Substitutions in a minibinder for a bacterial nucleic acid-binding protein

An arginine on a helix of the target, a bacterial nucleic acid-binding protein, sits among serine and aspartate side chains of the starting design, a 63-residue minibinder. Every structure and effect described here is computed, and none comes from a measurement.

Target sequence: MNSVIVADAGPLIALSKIDHLNLLHQMYGDVLIPPAIFKELALESQKAGTAILKTALSEGKLQVVEVHPLKEKSSLGLLLDPGEVEAILLAEQMNCRFLLIDERKGRIVAKKRGIPIVGICGLLLLAKEEGFIPLVAPLLNKLLDIGYRLSSQLISDVTNRAKEQMKPV

Starting binder: SRRERILRIAIPISQAALRTVQALDAAAGGKSPDLAEAIRLLDFLIAILESDLNGDDDPDNKV

Computed backbone of the complex, before any changes:
């Protein structure tokens, strides 16, 4: 089984803001990102409160991998933004363990292309199951505190799967 | 809602377009890379439109 993962910008930024970006490195080693995602993260890392992104980029914990030119790049761009297009194509190119992605349209396209996908909440569930974090619910609260969009249905499902309780806002 | 009514029109139109492109591909012997790409793109579009009709409340959205 391939141990590499590919990540979209949204979950990486969110993990950075809740001081848990290192969780990905602990669980999976170096995470692969395409050039379009690197550009998004580099711009975001220049903002106050995202110093962990600068560190991860400079330390090579997020490795930039070029995406081979494919005809589908332009057609997928009709439906998805450049970061999502490149993340999906890179995930296929590398036959990754999974693509870390939360954006709805990107998840739909990735699933139809046979790419295994995991969202940020799924990552947290895996992290608890594998012993990297003791509880999911406190991290869900931190995600809410930074303004990450989590529906009450999602929160309920995740906390039930984690066998935890949370008081949604 | 107006959004819901538009989607209920757009989805069958897109499905008919997919069937048309599939028929063109079959008539061409199934060897046109451009028609194959169009088929995949329409399939993705239909899935996105169906998801838009069902809303954003999918509990698996970030799992």
């Amino acid at each position: 089984m391939n141990s590499v993962i590919v990540a979209d910008a949204g979950p990486l930024i969110a993990l950075s803001k809740i001081d848990h970006l290192n969780l990905l490195h602990q669980m999976y080693g170096d995470v692969l990102i395409p050039p379009a995602i690197f550009k998004e993260l580099a711009l975001e890392s220049q903002k106050a409160g995202t110093a962990i992104l600068k560190t991860a980029l400079s330390e090579g914990k997020l490795q930039v991998v070029e995406v081979h030119p494919l005809k589908e790049k332009s057609s997928l761009g009709l439906l998805l933004d450049p970061g999502e297009v490149e993340a999906i194509l890179l995930a296929e190119q590398m036959n990754c363990r999974f693509l870390l992605i939360d954006e709805r349209k990107g998840r739909i396209v990735a699933k139809k292309r046979g790419i295994p996908i995991v969202g940020i909440c799924g990552l947290l569930l895996l992290a608890k199951e594998e012993g990297f974090i003791p509880l999911v619910a406190p991290l869900l609260n931190k995600l809410l505190d930074i303004g990450y969009r989590l529906s009450s249905q999602l929160i309920s499902d995740v906390t039930n799967r984690a066998k935890e309780q949370m008081k949604p806002v | 809602s107006r959004r819901e009514r538009i989607l209920r029109i757009a989805i069958p139109i897109s499905q008919a377009a997919l069937r048309t492109v599939q028929a063109l591909d079959a008539a061409a012997g199934g060897k046109s890379p451009d028609l194959a790409e169009a088929i995949r793109l329409l399939d993705f579009l239909i899935a996105i439109l169906e998801s838009d009709l069902n809303g954003d409340d999918d509990p698996d959205n970030k799992v």

That arginine is target R104, and its binder partners are S51, D52 and D56. The binder's second helix lies against a helical target surface that includes L76, L79, V109 and K112, while its C-terminal tail makes backbone hydrogen bonds with target G119 through G122. Each round modifies the parent sequence, meaning the best design so far, and only improvements are carried forward.

Round 1. A47->L seems, in the prediction, to diminish affinity greatly. The alanine, on the second helix, rests against target K112, and with leucine the binder cannot be placed reliably. There may be room here for only a small side chain.

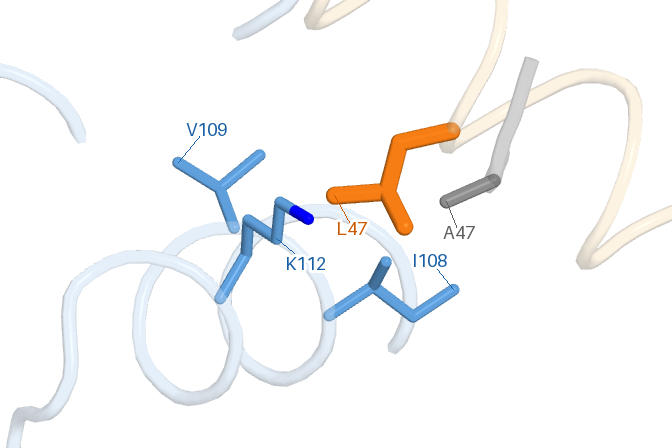
Binder A47->L near target I108, V109 and K112, with the old side chain gray, the new one orange and target residues blue. Only one of the repeated predictions is pictured each time, with dashes for its possible hydrogen bonds; the text goes by what most predictions agree on, which may be fewer bonds.

Round 2. L41->K gives what is predicted to be a poorer binder than the parent sequence. The leucine, also on the second helix, lies against target S75 and L79, whereas the lysine variant has no dependable binding mode. A charge is probably unwelcome beside the target's leucine.

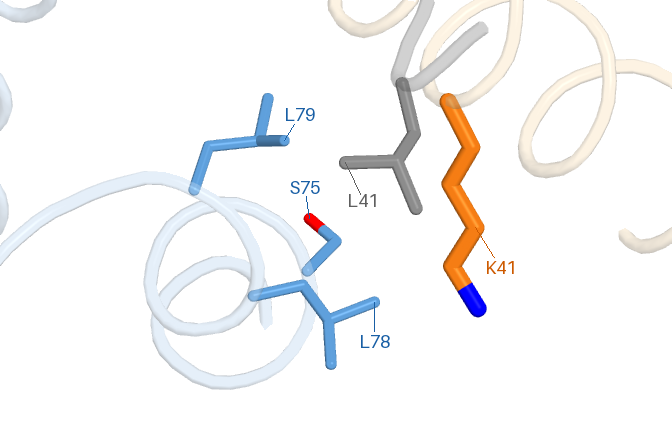
Binder L41->K beside target S75, L78 and L79.

Round 3. When A23->R and V63->I are introduced together, predicted binding improves, and both enter the parent sequence. Position 23, on the first helix, has no persistent target contact before or after. At the tail's end, isoleucine keeps valine's backbone hydrogen bonds to target R107 and G119 and adds packing against target G122, L154, V158 and R161. That packing is a tempting explanation, but this round cannot separate the substitutions.

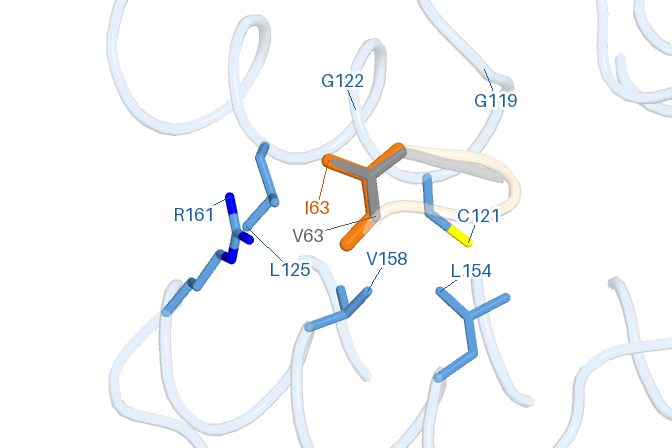
Binder V63->I among target G119, G122, L154, V158 and R161.

Round 4. I63->A is worth a look, because it impairs modelled binding. The isoleucine reaches target L154 and V158, and with alanine the complex no longer settles into a trustworthy arrangement. A methyl group is presumably too small to seat the tail in this largely nonpolar pocket.

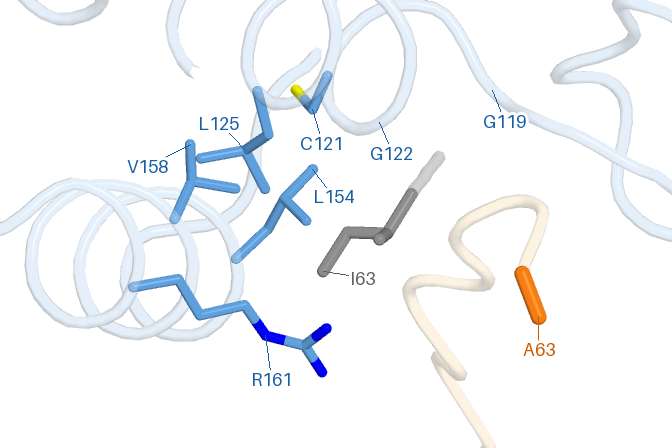
Binder I63->A, laid onto the earlier design's pose, near target G122, L154, V158 and R161.

Round 5. I63->V seems not to matter for predicted binding, so the parent sequence keeps isoleucine. Valine retains the backbone bonds to target R107 and G119 but gives up the extra packing. That packing alone therefore does not account for round 3, and the contacts do not reveal what binder R23 might contribute.

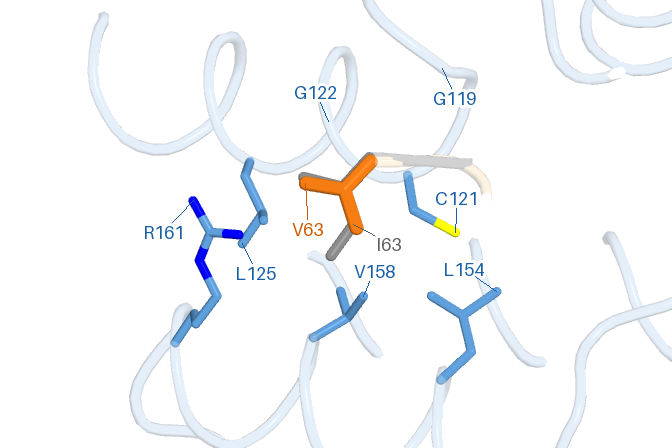
Binder I63->V among target G119, G122, L154, V158 and R161.

Round 6. The thing to know about D43->K is that it weakens the computed interaction. The aspartate, on the second helix, lies against target K112 and forms a salt bridge with it, while lysine only grazes that residue. Trading an opposite charge for a like one is the probable cost.

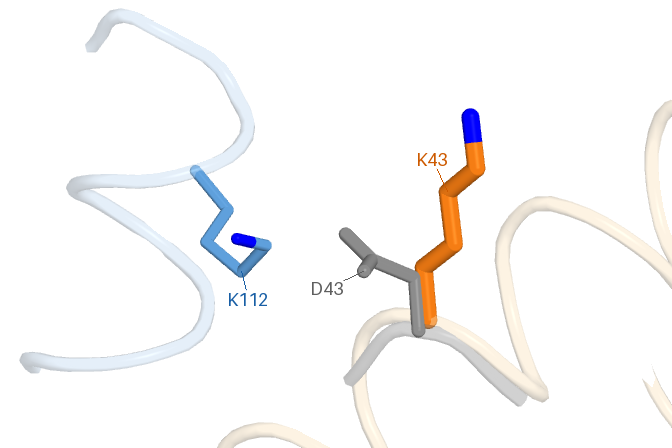
Binder D43->K next to target K112.

Round 7. P59->S appears to enhance predicted affinity and joins the parent sequence. The tail proline merely brushes target D157, but serine settles against target R149, L150 and S151, bonding to S151 through its backbone. Serine has the amide hydrogen and flexibility that proline lacks, which may allow the tail to rearrange. Binder D57 gains a salt bridge to target R149, and binder D58 bonds to the backbone of target R104, although it also nears the like charge of target E103. Hydrogen bonds from binder D60 to target R107 and binder K62 to target R149 are lost.

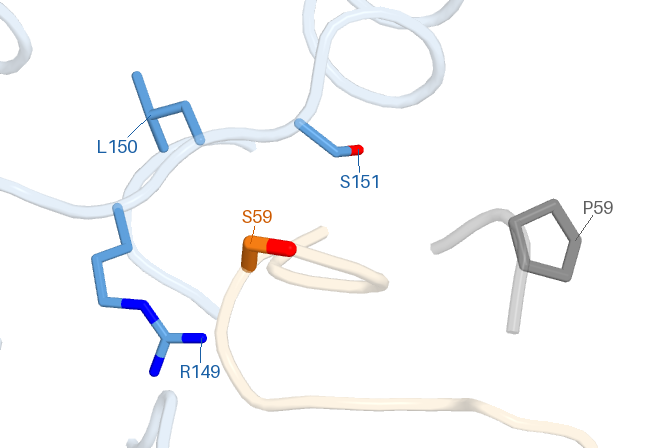
Binder P59->S, with the old binder laid onto the new pose, beside target R149, L150 and S151.

Round 8. D43->Q with I63->S is expected to make a much poorer binder than the parent sequence. Glutamine forfeits the salt bridge to target K112. Serine hydrogen-bonds to target R107 but loses the isoleucine's packing, and neighboring binder N61 and K62 shed contacts too. Either substitution could be responsible, or both.

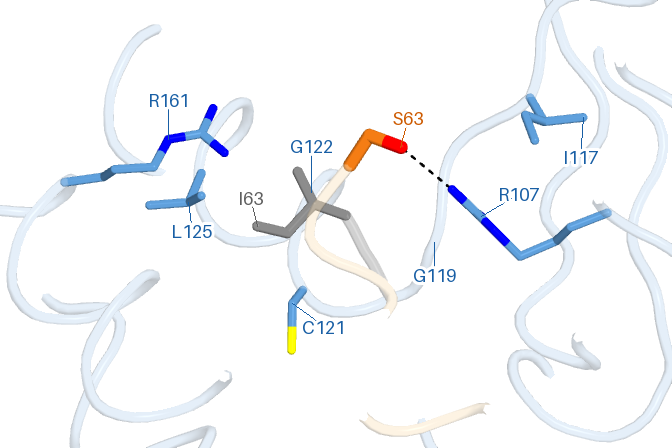
Binder I63->S near target R107, G119, G122 and R161.

Round 9. When E37->S and I63->N are introduced, modelled binding is greatly weakened. On the second helix, serine drops the glutamate's hydrogen bond to target S75. Asparagine keeps the backbone bond to target G119 but not the packing, and binder K62 loses its hold on target D102 and I120. New hydrogen bonds, including those from binder N61 to target D102, evidently do not compensate, though the blame cannot be divided.

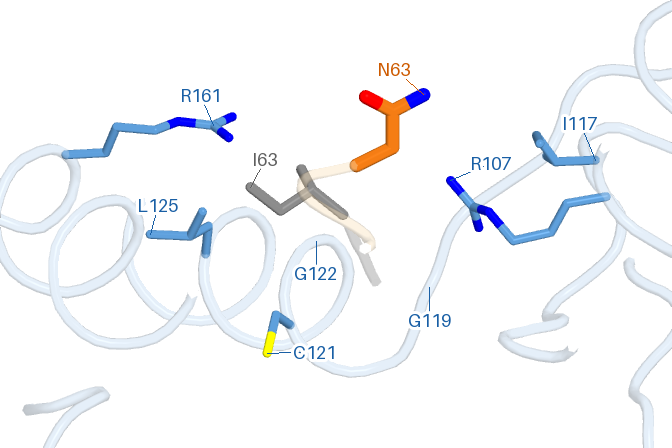
Binder I63->N near target R107, G119, G122 and R161.

Round 10. D52->W with I63->N deserves attention because it severely impairs predicted binding. The pair removes an aspartate that pairs with target R104 and the isoleucine that packs near target V158. No reliable complex emerges, so the new side chains' contacts are unknown.

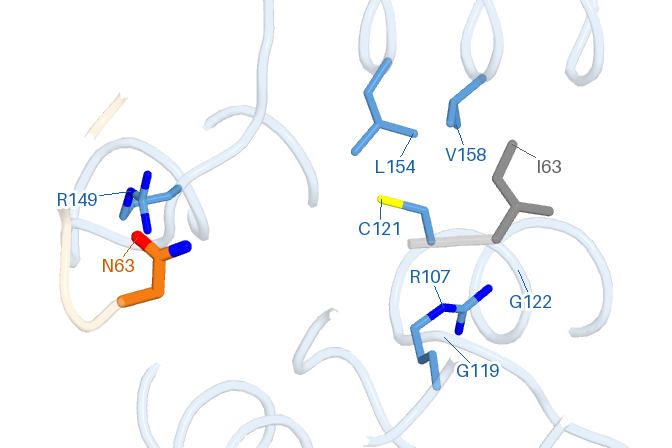
Binder I63->N, laid onto the earlier design's pose, near target R107, G119, L154 and V158.

Round 11. L45->I seems to hurt binding in the model. On the second helix, isoleucine packs against target L79, which leucine only skims, but binder I48 loses its own contact with that residue. A beta-branched side chain may gain its place at a neighbor's expense.

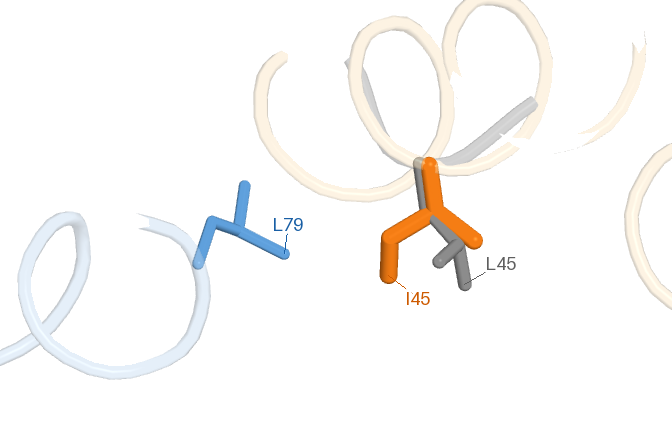
Binder L45->I beside target L79.

Round 12. The point about D52->Q is that it sharply weakens the predicted interaction. The aspartate, late in the second helix, forms a salt bridge with target R104, and the glutamine variant cannot be positioned with confidence. Glutamine is polar but neutral and longer, suggesting that the charge, and perhaps the short reach, matters.

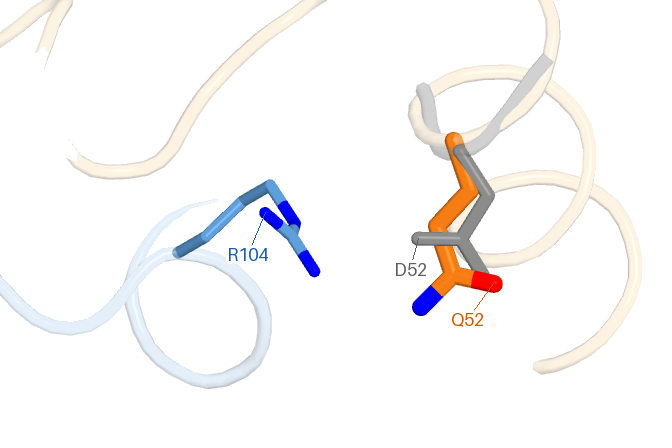
Binder D52->Q next to target R104.

Round 13. D56->Y with D57->N appears to diminish computed affinity. In the tail, tyrosine lies against target R104, which the aspartate by now hardly reaches, while asparagine loses the salt bridge to target R149. Binder D58 also releases the backbone of target R104. The polar losses may outweigh the new packing, but neither substitution is tested alone.

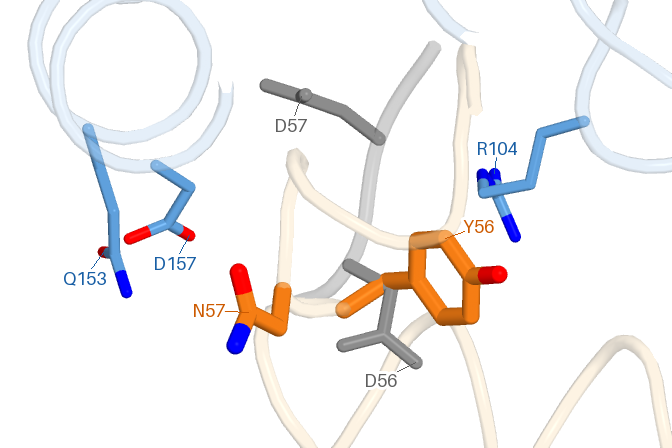
Binder D56->Y and D57->N, with the old binder laid onto the new pose, near target R104, Q153 and D157.

Round 14. F44->Y is predicted to give a better binder than the parent sequence, and it is kept. The ring, on the second helix, stays among target L76, L79, V109, K112 and R113 and gains a hydrogen bond to R113. Tyrosine plausibly suits a nonpolar patch with a basic rim.

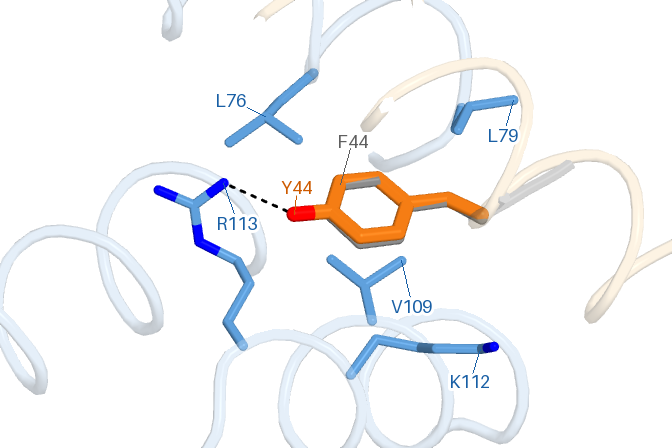
Binder F44->Y among target L76, L79, V109, K112 and R113.

Round 15. When S51->D and S59->E are introduced, predicted binding is weakened. On the second helix, aspartate replaces a hydrogen bond to target R104 with a salt bridge and also contacts target I108. Glutamate, however, abandons target R149 and S151 and only skirts R104, while binder D58 and D60 lose hydrogen bonds. The disturbed tail may cost more than the helix gains, though the separate effects are unknown.

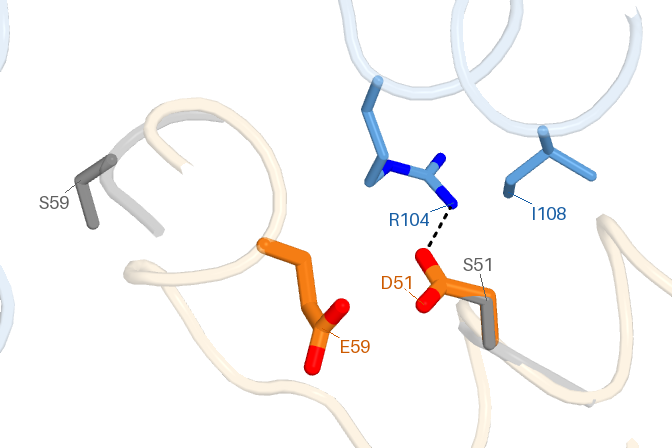
Binder S51->D and S59->E, with the old binder laid onto the new pose, near target R104 and I108.

Round 16. Y44->M with K62->H merits a look, because it badly impairs modelled binding. Methionine keeps the tyrosine's packing partners but loses the hydrogen bond to target R113. The tail lysine lies against target D102, C121, Y148, L150 and L154, with backbone bonds to target I120, C121 and G122, whereas histidine makes only glancing contacts. The salt bridge from binder D57 to target R149 also disappears.

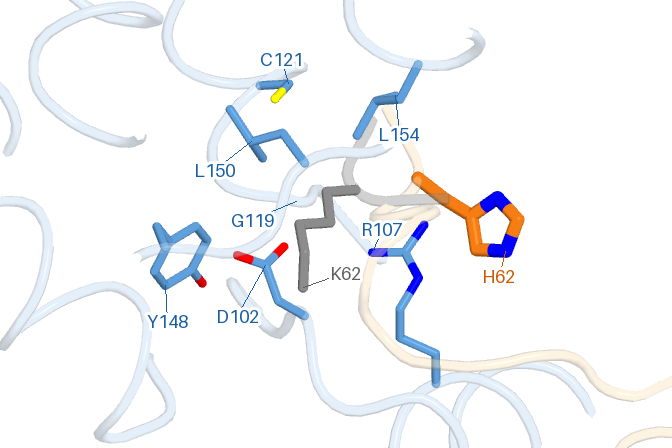
Binder K62->H among target D102, C121, Y148, L150 and L154.

Round 17. Y44->M alone seems to hurt predicted binding. It touches the same target residues as tyrosine, so the missing bond to target R113, and possibly the missing ring, is the likely cause. The drop is smaller than in round 16, implying that K62->H does additional harm there.

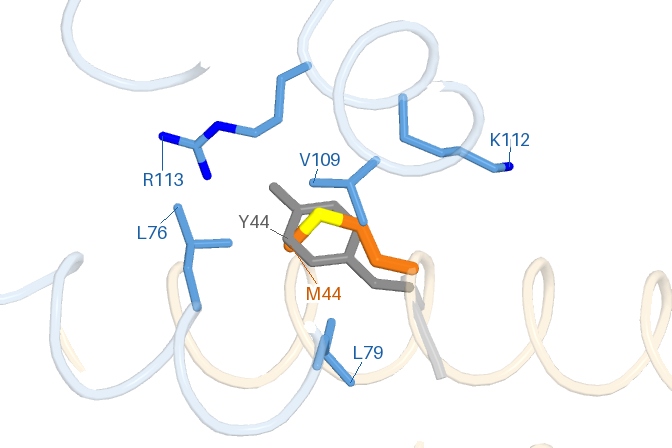
Binder Y44->M among target L76, L79, V109, K112 and R113.

The best design is that of round 14, which carries A23->R, F44->Y, P59->S and V63->I. It is predicted to bind far better than the start, with a confidently modelled interface.

Final binder: SRRERILRIAIPISQAALRTVQRLDAAAGGKSPDLAEAIRLLDYLIAILESDLNGDDDSDNKI

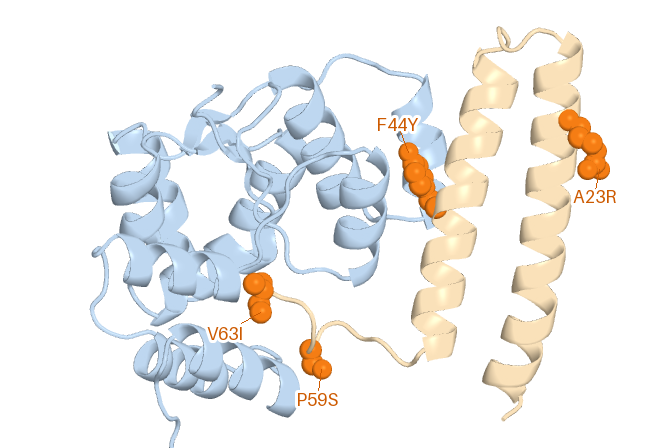
The whole final complex, with the target pale blue, the binder pale orange and side chains that differ from the start as orange spheres.

Along the binder's second helix, the predictions favor a nonpolar face flanked by acids. That means tyrosine at 44, leucines at 41 and 45, a small residue at 47, and aspartates at 43 and 52 facing target K112 and R104. They argue against lysine at 41 or 43, bulk at 47 and loss of the charge at 52.

In the binder's tail, the predictions favor backbone pairing with the target, supported by serine at 59, lysine at 62 and either isoleucine or valine at 63. Alanine at 63 is disfavored, and polar residues there look risky, although they appear only alongside other substitutions. The same caution applies to replacing binder D57 or S59, and to any new contact that displaces those its neighbors already make.